# Side-chain replacements in a minibinder against an Smr domain-containing protein

## The starting design

The starting design was a helical minibinder of 91 residues, modelled against an Smr domain-containing protein from Oscillospiraceae. All structures and effects on binding described here came from structure prediction, and are presumably reasonable guesses rather than measurements.

Target sequence: MKAITRELNLELGRPTADEALRRLEAELEAARHMNTPLLKLIHGYGSSGKGGRIRTASRKYLLAQQEKGRIAAVVPGERFTIFDETTRRALQQYPHLRQDRDLERENMGVTFVFMRRF

Starting binder sequence: MITDEDKEEMAFVIAETLGDAAESGSPLSEKARKRVEFLKENNLFDSILKLIDKDLKEAKKNGKYSRKRRRKLRKARRILKREKRLFEKEQ

Predicted complex (target, then binder):
């Protein structure tokens, strides 16, 4: 049975970075309880000079969570490529990601969060 | 560990990246250079060339790929053979 990617659009409803981060915190807690193995965050990177507040807040939070052992791996969209070792290991565990539209696209507006070690 | 499935995906991506290069002999793009460097670091020239040759063989026998895709495969093979020879001279 293939794992399903939980896709979260953190820009939906035009939130502040704090509102987006609170949603991310809640969704990550839910993922731990439900044993959701994988989340794909859509946070953008900004087209203006202010760009990427949600991205910056989200990635900072995720790296802290990873350091605490609460998530197994974080792969920024710009590193989502067959030439990255963490990505290759993720593709072995979650083969459906080989068809993900962002593979090899260097999409700075997304981040992949892996809840289980692989 | 780089699996056979990974190598097939790498061969596809490398053929597209190198096949889009402007001209033979021109400097490689930043992305193309990084991919060639990855092959050097992981000793993958022969594996990737073998997969490209397999695809070219199937295209010739079966008409599997478009004319544009076949051109990209041939160009990528030419570039990789050149880069492999340069790398071997540096050893």
């Amino acid at each position: 049975m293939k794992a399903i990617t939980r896709e979260l659009n953190l820009e939906l409803g035009r939130p502040t970075a704090d509102e987006a981060l609170r949603r991310l915190e809640a969704e990550l807690e839910a993922a731990r309880h439900m044993n959701t193995p994988l989340l794909k965050l859509i946070h953008g990177y900004g087209s203006s000079g202010k760009g990427g507040r949600i991205r910056t807040a989200s990635r900072k939070y995720l790296l802290a969570q990873q350091e605490k052992g609460r998530i197994a791996a974080v792969v920024p969209g710009e590193r989502f490529t067959i030439f990255d070792e963490t990505t290759r290991r993720a593709l072995q565990q979650y083969p459906h990601l080989r068809q993900d539209r962002d593979l090899e696209r260097e999409n700075m507006g997304v981040t992949f969060v892996f809840m289980r070690r692989f | 560990m780089i699996t056979d499935e990974d190598k097939e995906e790498m061969a596809f991506v490398i053929a597209e990246t190198l096949g889009d290069a402007a001209e033979s002999g021109s400097p490689l793009s930043e992305k193309a250079r990084k991919r060639v460097e990855f092959l050097k670091e992981n000793n993958l020239f022969d594996s990737i060339l073998k997969l490209i040759d397999k695809d070219l063989k199937e295209a010739k026998k079966n008409g599997k790929y478009s004319r544009k895709r076949r051109r990209k495969l041939r160009k990528a093979r030419r570039i990789l053979k050149r880069e492999k020879r340069l790398f071997e001279k540096e050893q």

The binder's first helix lay across the target's loop residues I82 and F83. Binder E9 and M10 met I82, while M10, V13 and I14 gathered around F83, joined by R35 and F38 from the second helix. Near the binder's N-terminus, I2 rested against target R88, D6 touched I82 and R88, and both E5 and D6 formed salt bridges with target R98. Target E104 touched binder V13 and paired with binder R35.

Every replacement below was made in the binder. Each design was compared with the parent sequence, meaning the best one up to that point.

## The N-terminal end of the interface

M1L+D6Y was a far poorer predicted binder than the starting design, which remained the parent sequence. Residue 1 only grazed the target as either methionine or leucine. Y6 kept the aspartate's contacts with target I82 and R88, and made hydrogen bonds to R98 and the R88 backbone, but had no charge for a salt bridge. Binder E5 also lost R98, and E9 left I82 to pair with R98 instead. A new salt bridge from binder R35 to target E106 did not compensate. The bulky ring may have disturbed this corner, although the two replacements were not separated.

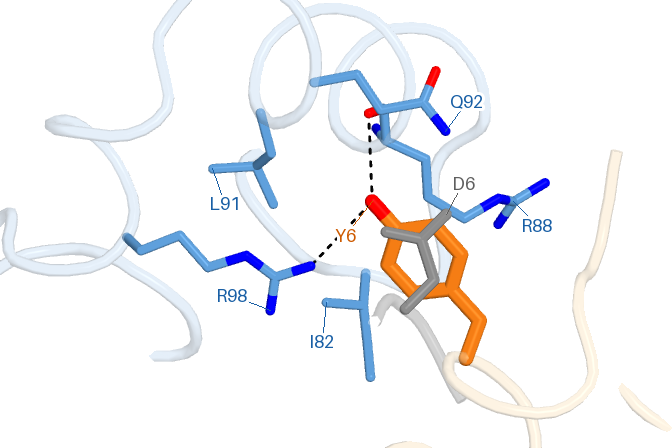
D6Y beside target I82, R88, L91, Q92 and R98, with the old side chain in gray, the new one in orange and target residues in blue. The close-ups each come from a single predicted structure, whose polar contacts are dashed; only those that persist from model to model count as bonds in the text.

## Positions off the contact surface

With I52F+L56K, predicted affinity increased, and this design became the parent sequence. Both positions lay in the third helix, and neither held a steady contact with the target before or after. The contacts therefore did not explain the gain. An effect on the binder's own helix packing was possible, but neither replacement could be credited alone.

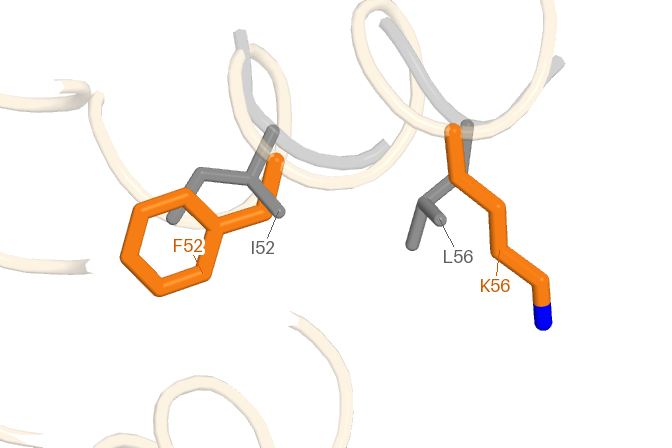
I52F+L56K, with no target residue near enough to be drawn.

E16K left predicted affinity about the same and was not kept. This first-helix position had no lasting target contact with either side chain, so the reversed charge apparently had no partner to attract or repel.

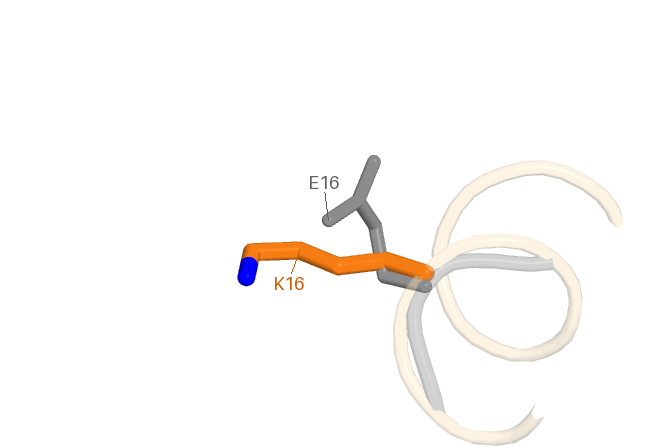
E16K, with no target residue within drawing range.

## Around target I82 and F83

E9A+V13M came out behind in the prediction and was dropped. A9 still touched target I82, M13 met F83 and E104 as the valine had, and binder M10 gained a contact with R88. The retained contacts gave no clear reason for the decline. Alanine may have covered too little surface, or methionine may have been too long for its place.

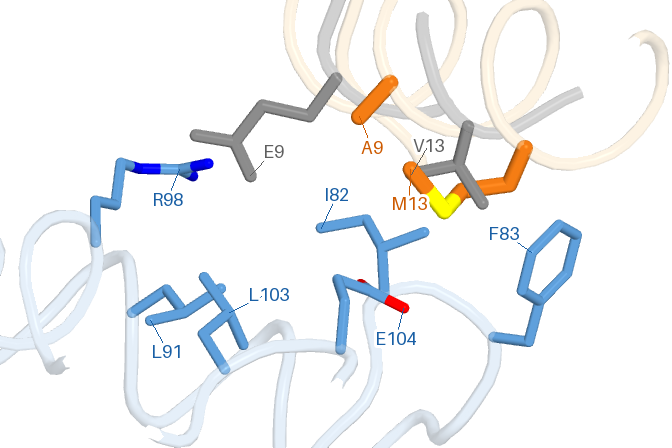
E9A+V13M among target I82, F83, L91, R98, L103 and E104.

For F38H, predicted affinity was much lower. In the parent sequence, this second-helix phenylalanine lay against both target F83 and R88, whereas histidine reached only F83. Binder M10 picked up R88, and T3 lost its contact with Q92. A large nonpolar ring probably suited this spot because it could cover another aromatic ring and part of an arginine at once, which the smaller, more polar histidine did less well.

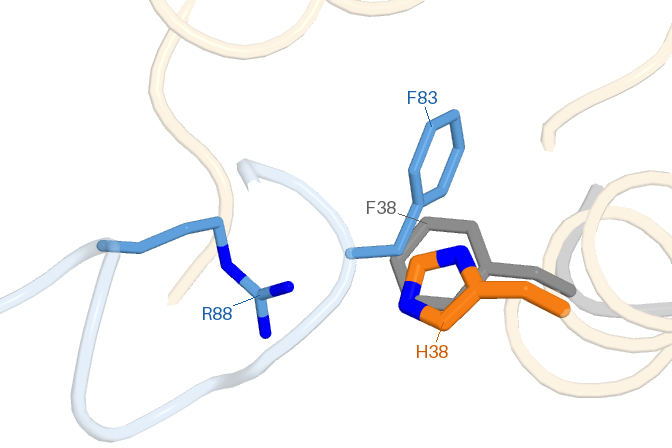
F38H next to target F83 and R88.

E5R+M10Y was also a far poorer predicted binder. R5 gave up the glutamate's salt bridge with target R98 and found no other steady partner. Y10 stayed against I82 and F83 and added a hydrogen bond to R88, but binder I2, T3 and D6 lost contacts with R88, Q92 and I82, respectively. Repulsion between the two arginines, crowding by the tyrosine, or both could have loosened this end of the binder.

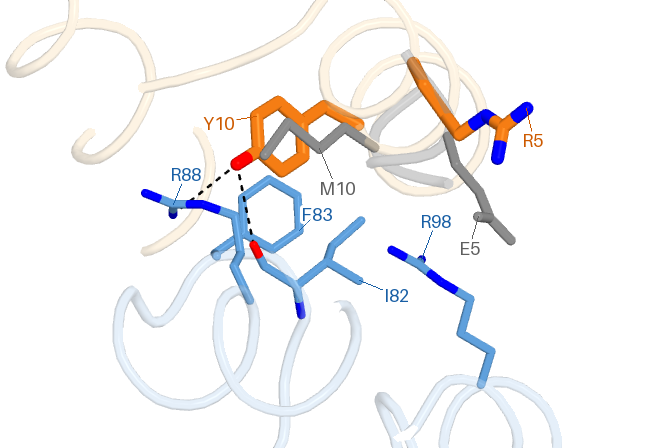
E5R+M10Y with target I82, F83, R88 and R98.

E9L came out ahead in the prediction and joined I52F+L56K in the parent sequence. The glutamate, in the first helix, had leaned on target I82 without forming a salt bridge. Leucine kept that contact and also reached L103, while binder T3 lost its contact with Q92. The gain plausibly came from putting a nonpolar side chain between two nonpolar target residues, where a carboxylate had been costly to shield from water.

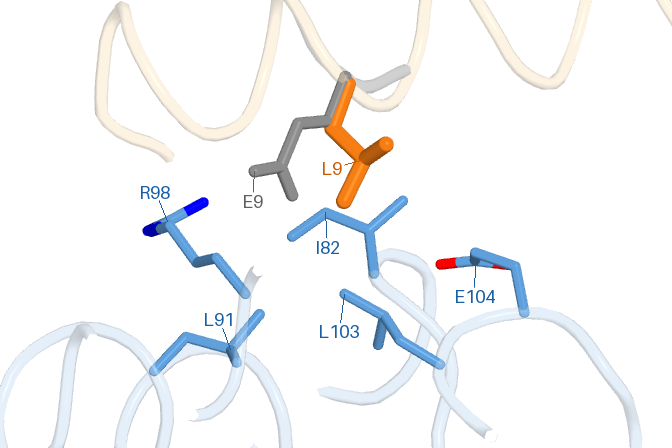
E9L near target I82, L91, R98, L103 and E104.

## The first helix and the N-terminal loop

Predicted affinity decreased with D6L, so the aspartate stayed. Leucine still met target I82 and R88 and added L91 and Q92, but the salt bridge to R98 was gone, and binder L9 no longer reached L103. Touching more residues did not help. A small acidic side chain seemed better matched to a position flanked by two target arginines.

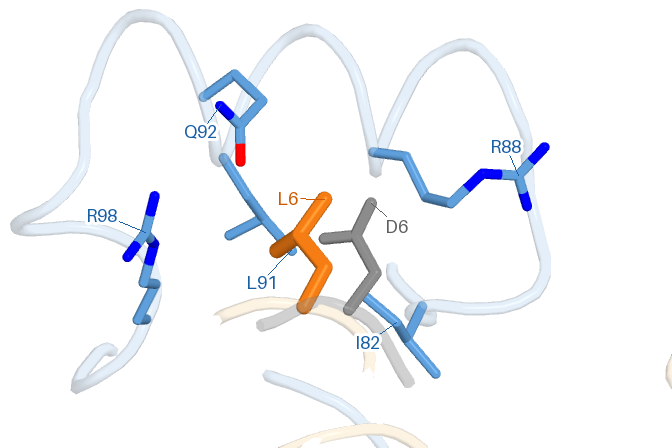
D6L among target I82, R88, L91, Q92 and R98.

V13T made no real difference to predicted affinity and was not carried forward. Threonine, close to valine in shape, kept the contacts with target F83 and E104 and added a hydrogen bond to E104. Binder R35 also gained a salt bridge with E106. These polar gains may only have offset the cost of bringing a hydroxyl near F83.

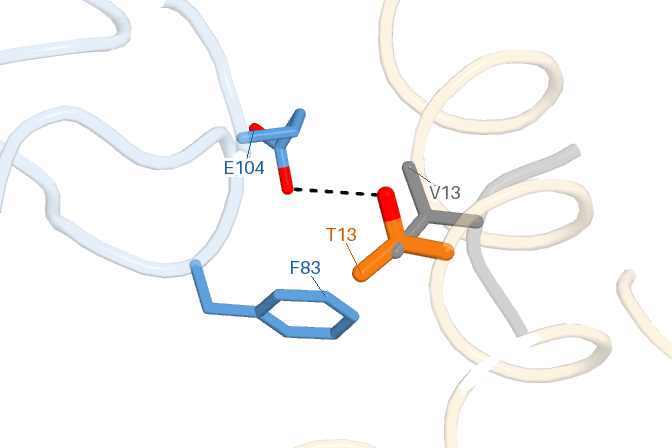
V13T beside target F83 and E104.

M1S came out level with the parent sequence in the prediction and was set aside. Both side chains only brushed target R88 and Q92, so shortening this loop residue probably removed little of value.

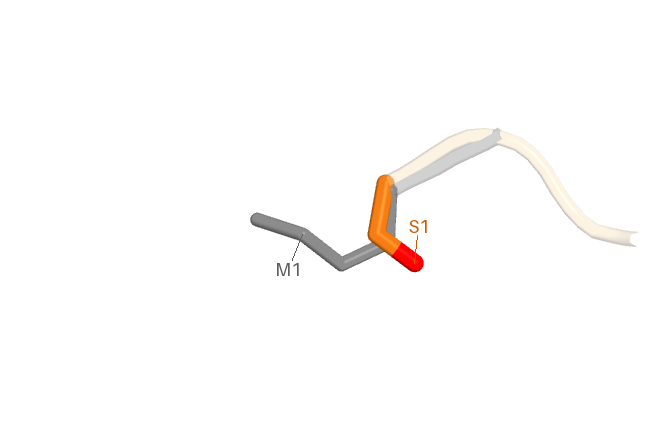
M1S, with no target residue close enough to appear.

D6I was a much poorer predicted binder than the parent sequence. Isoleucine touched target I82, R88 and Q92 but, like leucine, could not pair with R98. Binder L9 again lost L103, and E5 lost its close packing against R98. Isoleucine branches right next to the backbone, which may have made it a more awkward fit than leucine.

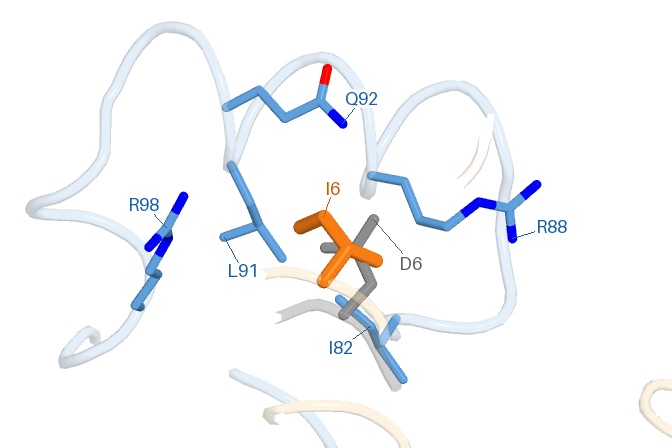
D6I with target I82, R88, L91, Q92 and R98.

## The second helix

With R35W, predicted affinity fell sharply. The arginine had rested against target F83, close to the acidic loop carrying E104 and E106. With tryptophan, the prediction could not place the binder reliably, so no new contacts could be read. A rigid double ring perhaps could not fit where a long, flexible, positive side chain had lain.

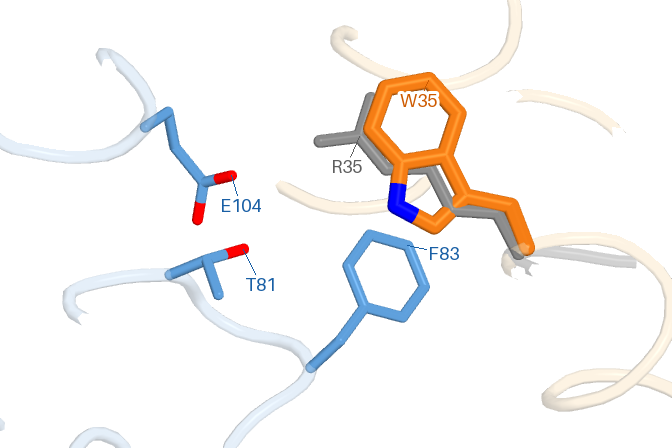
R35W near target T81, F83 and E104.

M1L+K31I left predicted affinity essentially unchanged, and neither replacement was kept. L1 had only a glancing contact with target R88. In the parent sequence, K31 formed a salt bridge with target E106, and I31 traded this for simple packing against the same residue. That charge pair seemed dispensable, as pairs exposed to water often are. The result also pointed to D6Y as the likelier cause of the loss in M1L+D6Y.

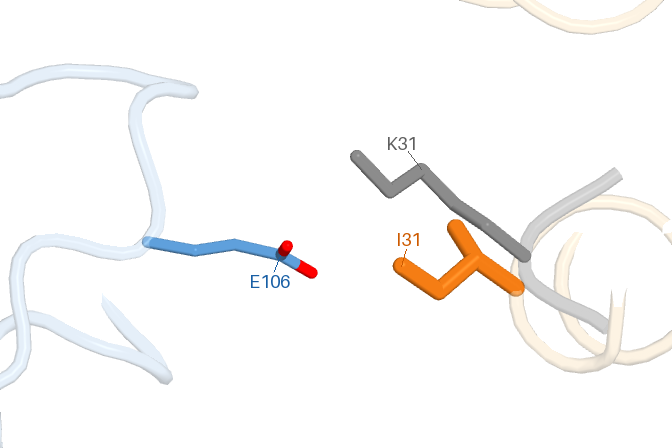
K31I beside target E106.

## The arginine side and the central patch

For E5I, predicted affinity was about that of the parent sequence, which was retained. Isoleucine still lay against target R98, though without the salt bridge. The long arm of an arginine offers nonpolar surface, and covering it apparently served about as well as pairing with its charge.

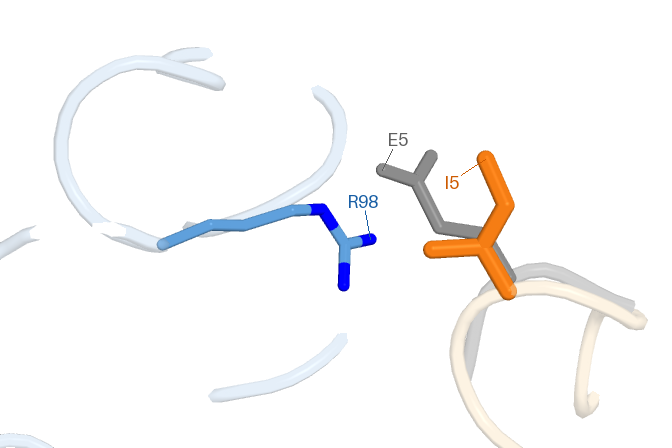
E5I next to target R98.

D6I+F38N came out far behind in the prediction. I6 kept only target R88, losing I82 and the R98 salt bridge, and binder L9 lost L103. N38 touched F83 and made a hydrogen bond to its backbone, but no longer reached R88. Because D6I alone had already caused a large predicted loss, the share due to F38N was unknown.

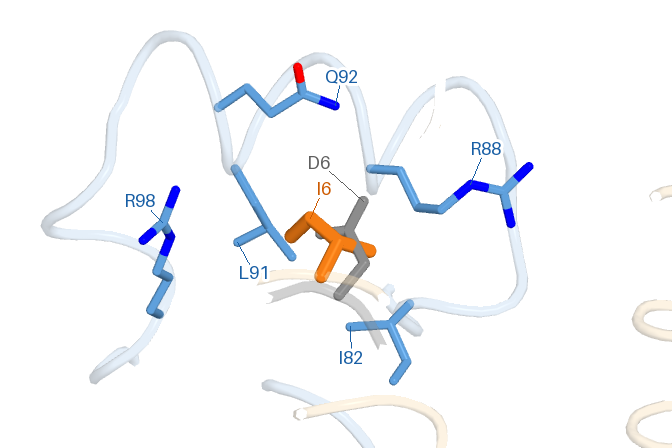
D6I amid target I82, R88, L91, Q92 and R98.

M10K lowered predicted affinity greatly. The methionine had spanned target I82 and F83 at the centre of the interface, and with lysine the model found no trustworthy arrangement of the complex. Although the two side chains are similar in length, lysine would have brought a positive charge into a nonpolar patch close to target R88, a likely reason for the loss.

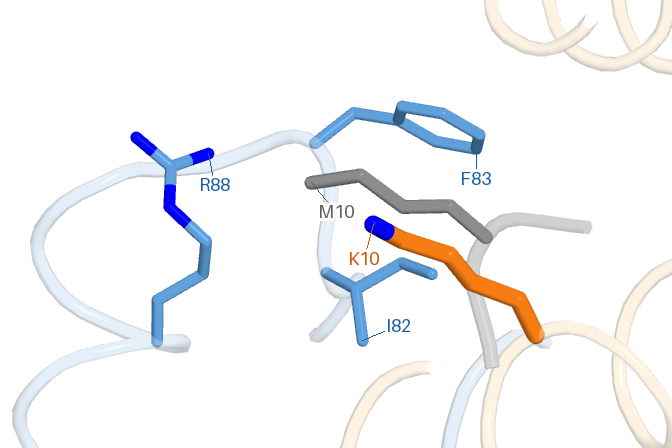
M10K with target I82, F83 and R88.

E5Q was neither a better nor a poorer predicted binder, and was not adopted. Glutamine stayed against target R98 and exchanged the salt bridge for a hydrogen bond, while the backbone of binder M1 gained a hydrogen bond to Q92. As with isoleucine, position 5 appeared to manage without a negative charge.

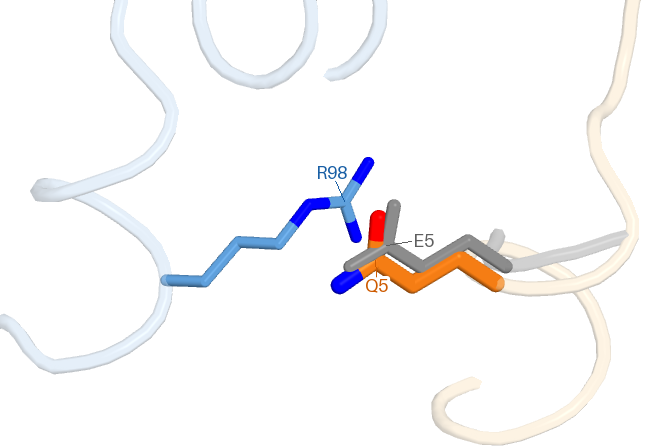
E5Q beside target R98.

Predicted affinity also held steady with E5Y, and the parent sequence stood. The tyrosine lay against target R98 and L91, and both salt bridges to R98, from positions 5 and 6, disappeared. The ring's added packing may have made up for them. A lost salt bridge was therefore probably not the whole explanation for the D6 results, and the aspartate's small size may have mattered too.

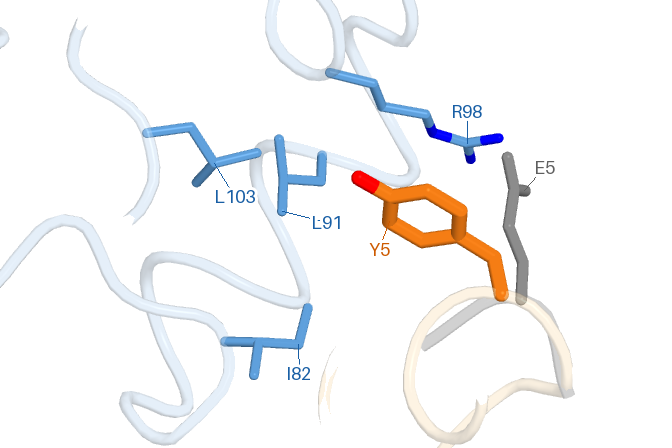
E5Y among target I82, L91, R98 and L103.

T3N+I14V gave about the same predicted affinity and was not kept. Loop residue 3 had only faint contact with target Q92 and R98 as either threonine or asparagine. V14 still met F83, suggesting that a slightly shorter nonpolar side chain was enough there.

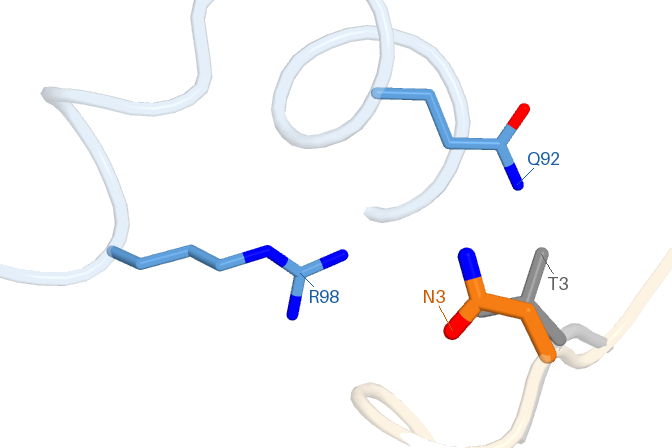
T3N near target Q92 and R98.

## What the target wants from a binder

The best design carried E9L+I52F+L56K and was a far better predicted binder than the starting design, with a confidently modelled interface.

Final binder sequence: MITDEDKELMAFVIAETLGDAAESGSPLSEKARKRVEFLKENNLFDSILKLFDKDKKEAKKNGKYSRKRRRKLRKARRILKREKRLFEKEQ

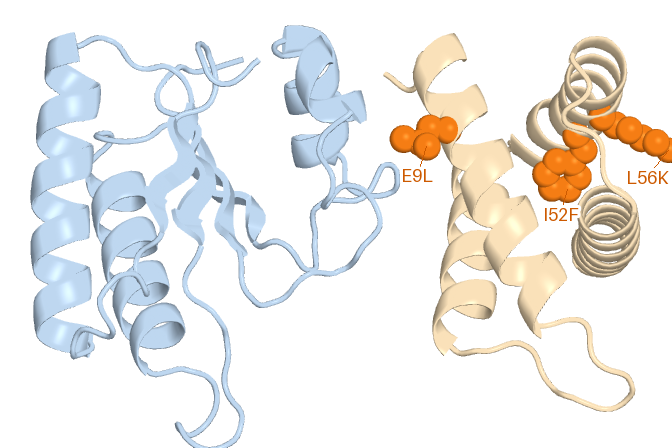
The whole final complex, with the target in pale blue, the binder in pale orange and the side chains that differ from the start as orange spheres.

The predictions favored nonpolar cover for target I82, F83 and L103. On the binder, that meant leucine at 9 to link I82 and L103, methionine at 10 across I82 and F83, and phenylalanine at 38 against F83 and R88. Compact side chains at 13 and 14 completed the patch, with valine or threonine accepted at 13 and isoleucine or valine at 14. Around it, the predictions preferred a small, acidic aspartate at 6, between target R88 and R98, and a flexible arginine at 35. They also favored F52 with K56, for reasons the contacts did not reveal.

Binder positions 1, 3, 16 and 31 tolerated the changes tried, and position 5 accepted acidic, neutral polar, aliphatic and aromatic residues. The predictions argued against larger uncharged side chains at 6, lysine at 10, tryptophan at 35 and histidine at 38, and against the pairs E5R+M10Y and E9A+V13M. None of the designs that added a hydrogen bond raised predicted affinity, and the one gain traceable to a single replacement came from matching a nonpolar side chain to nonpolar target surface.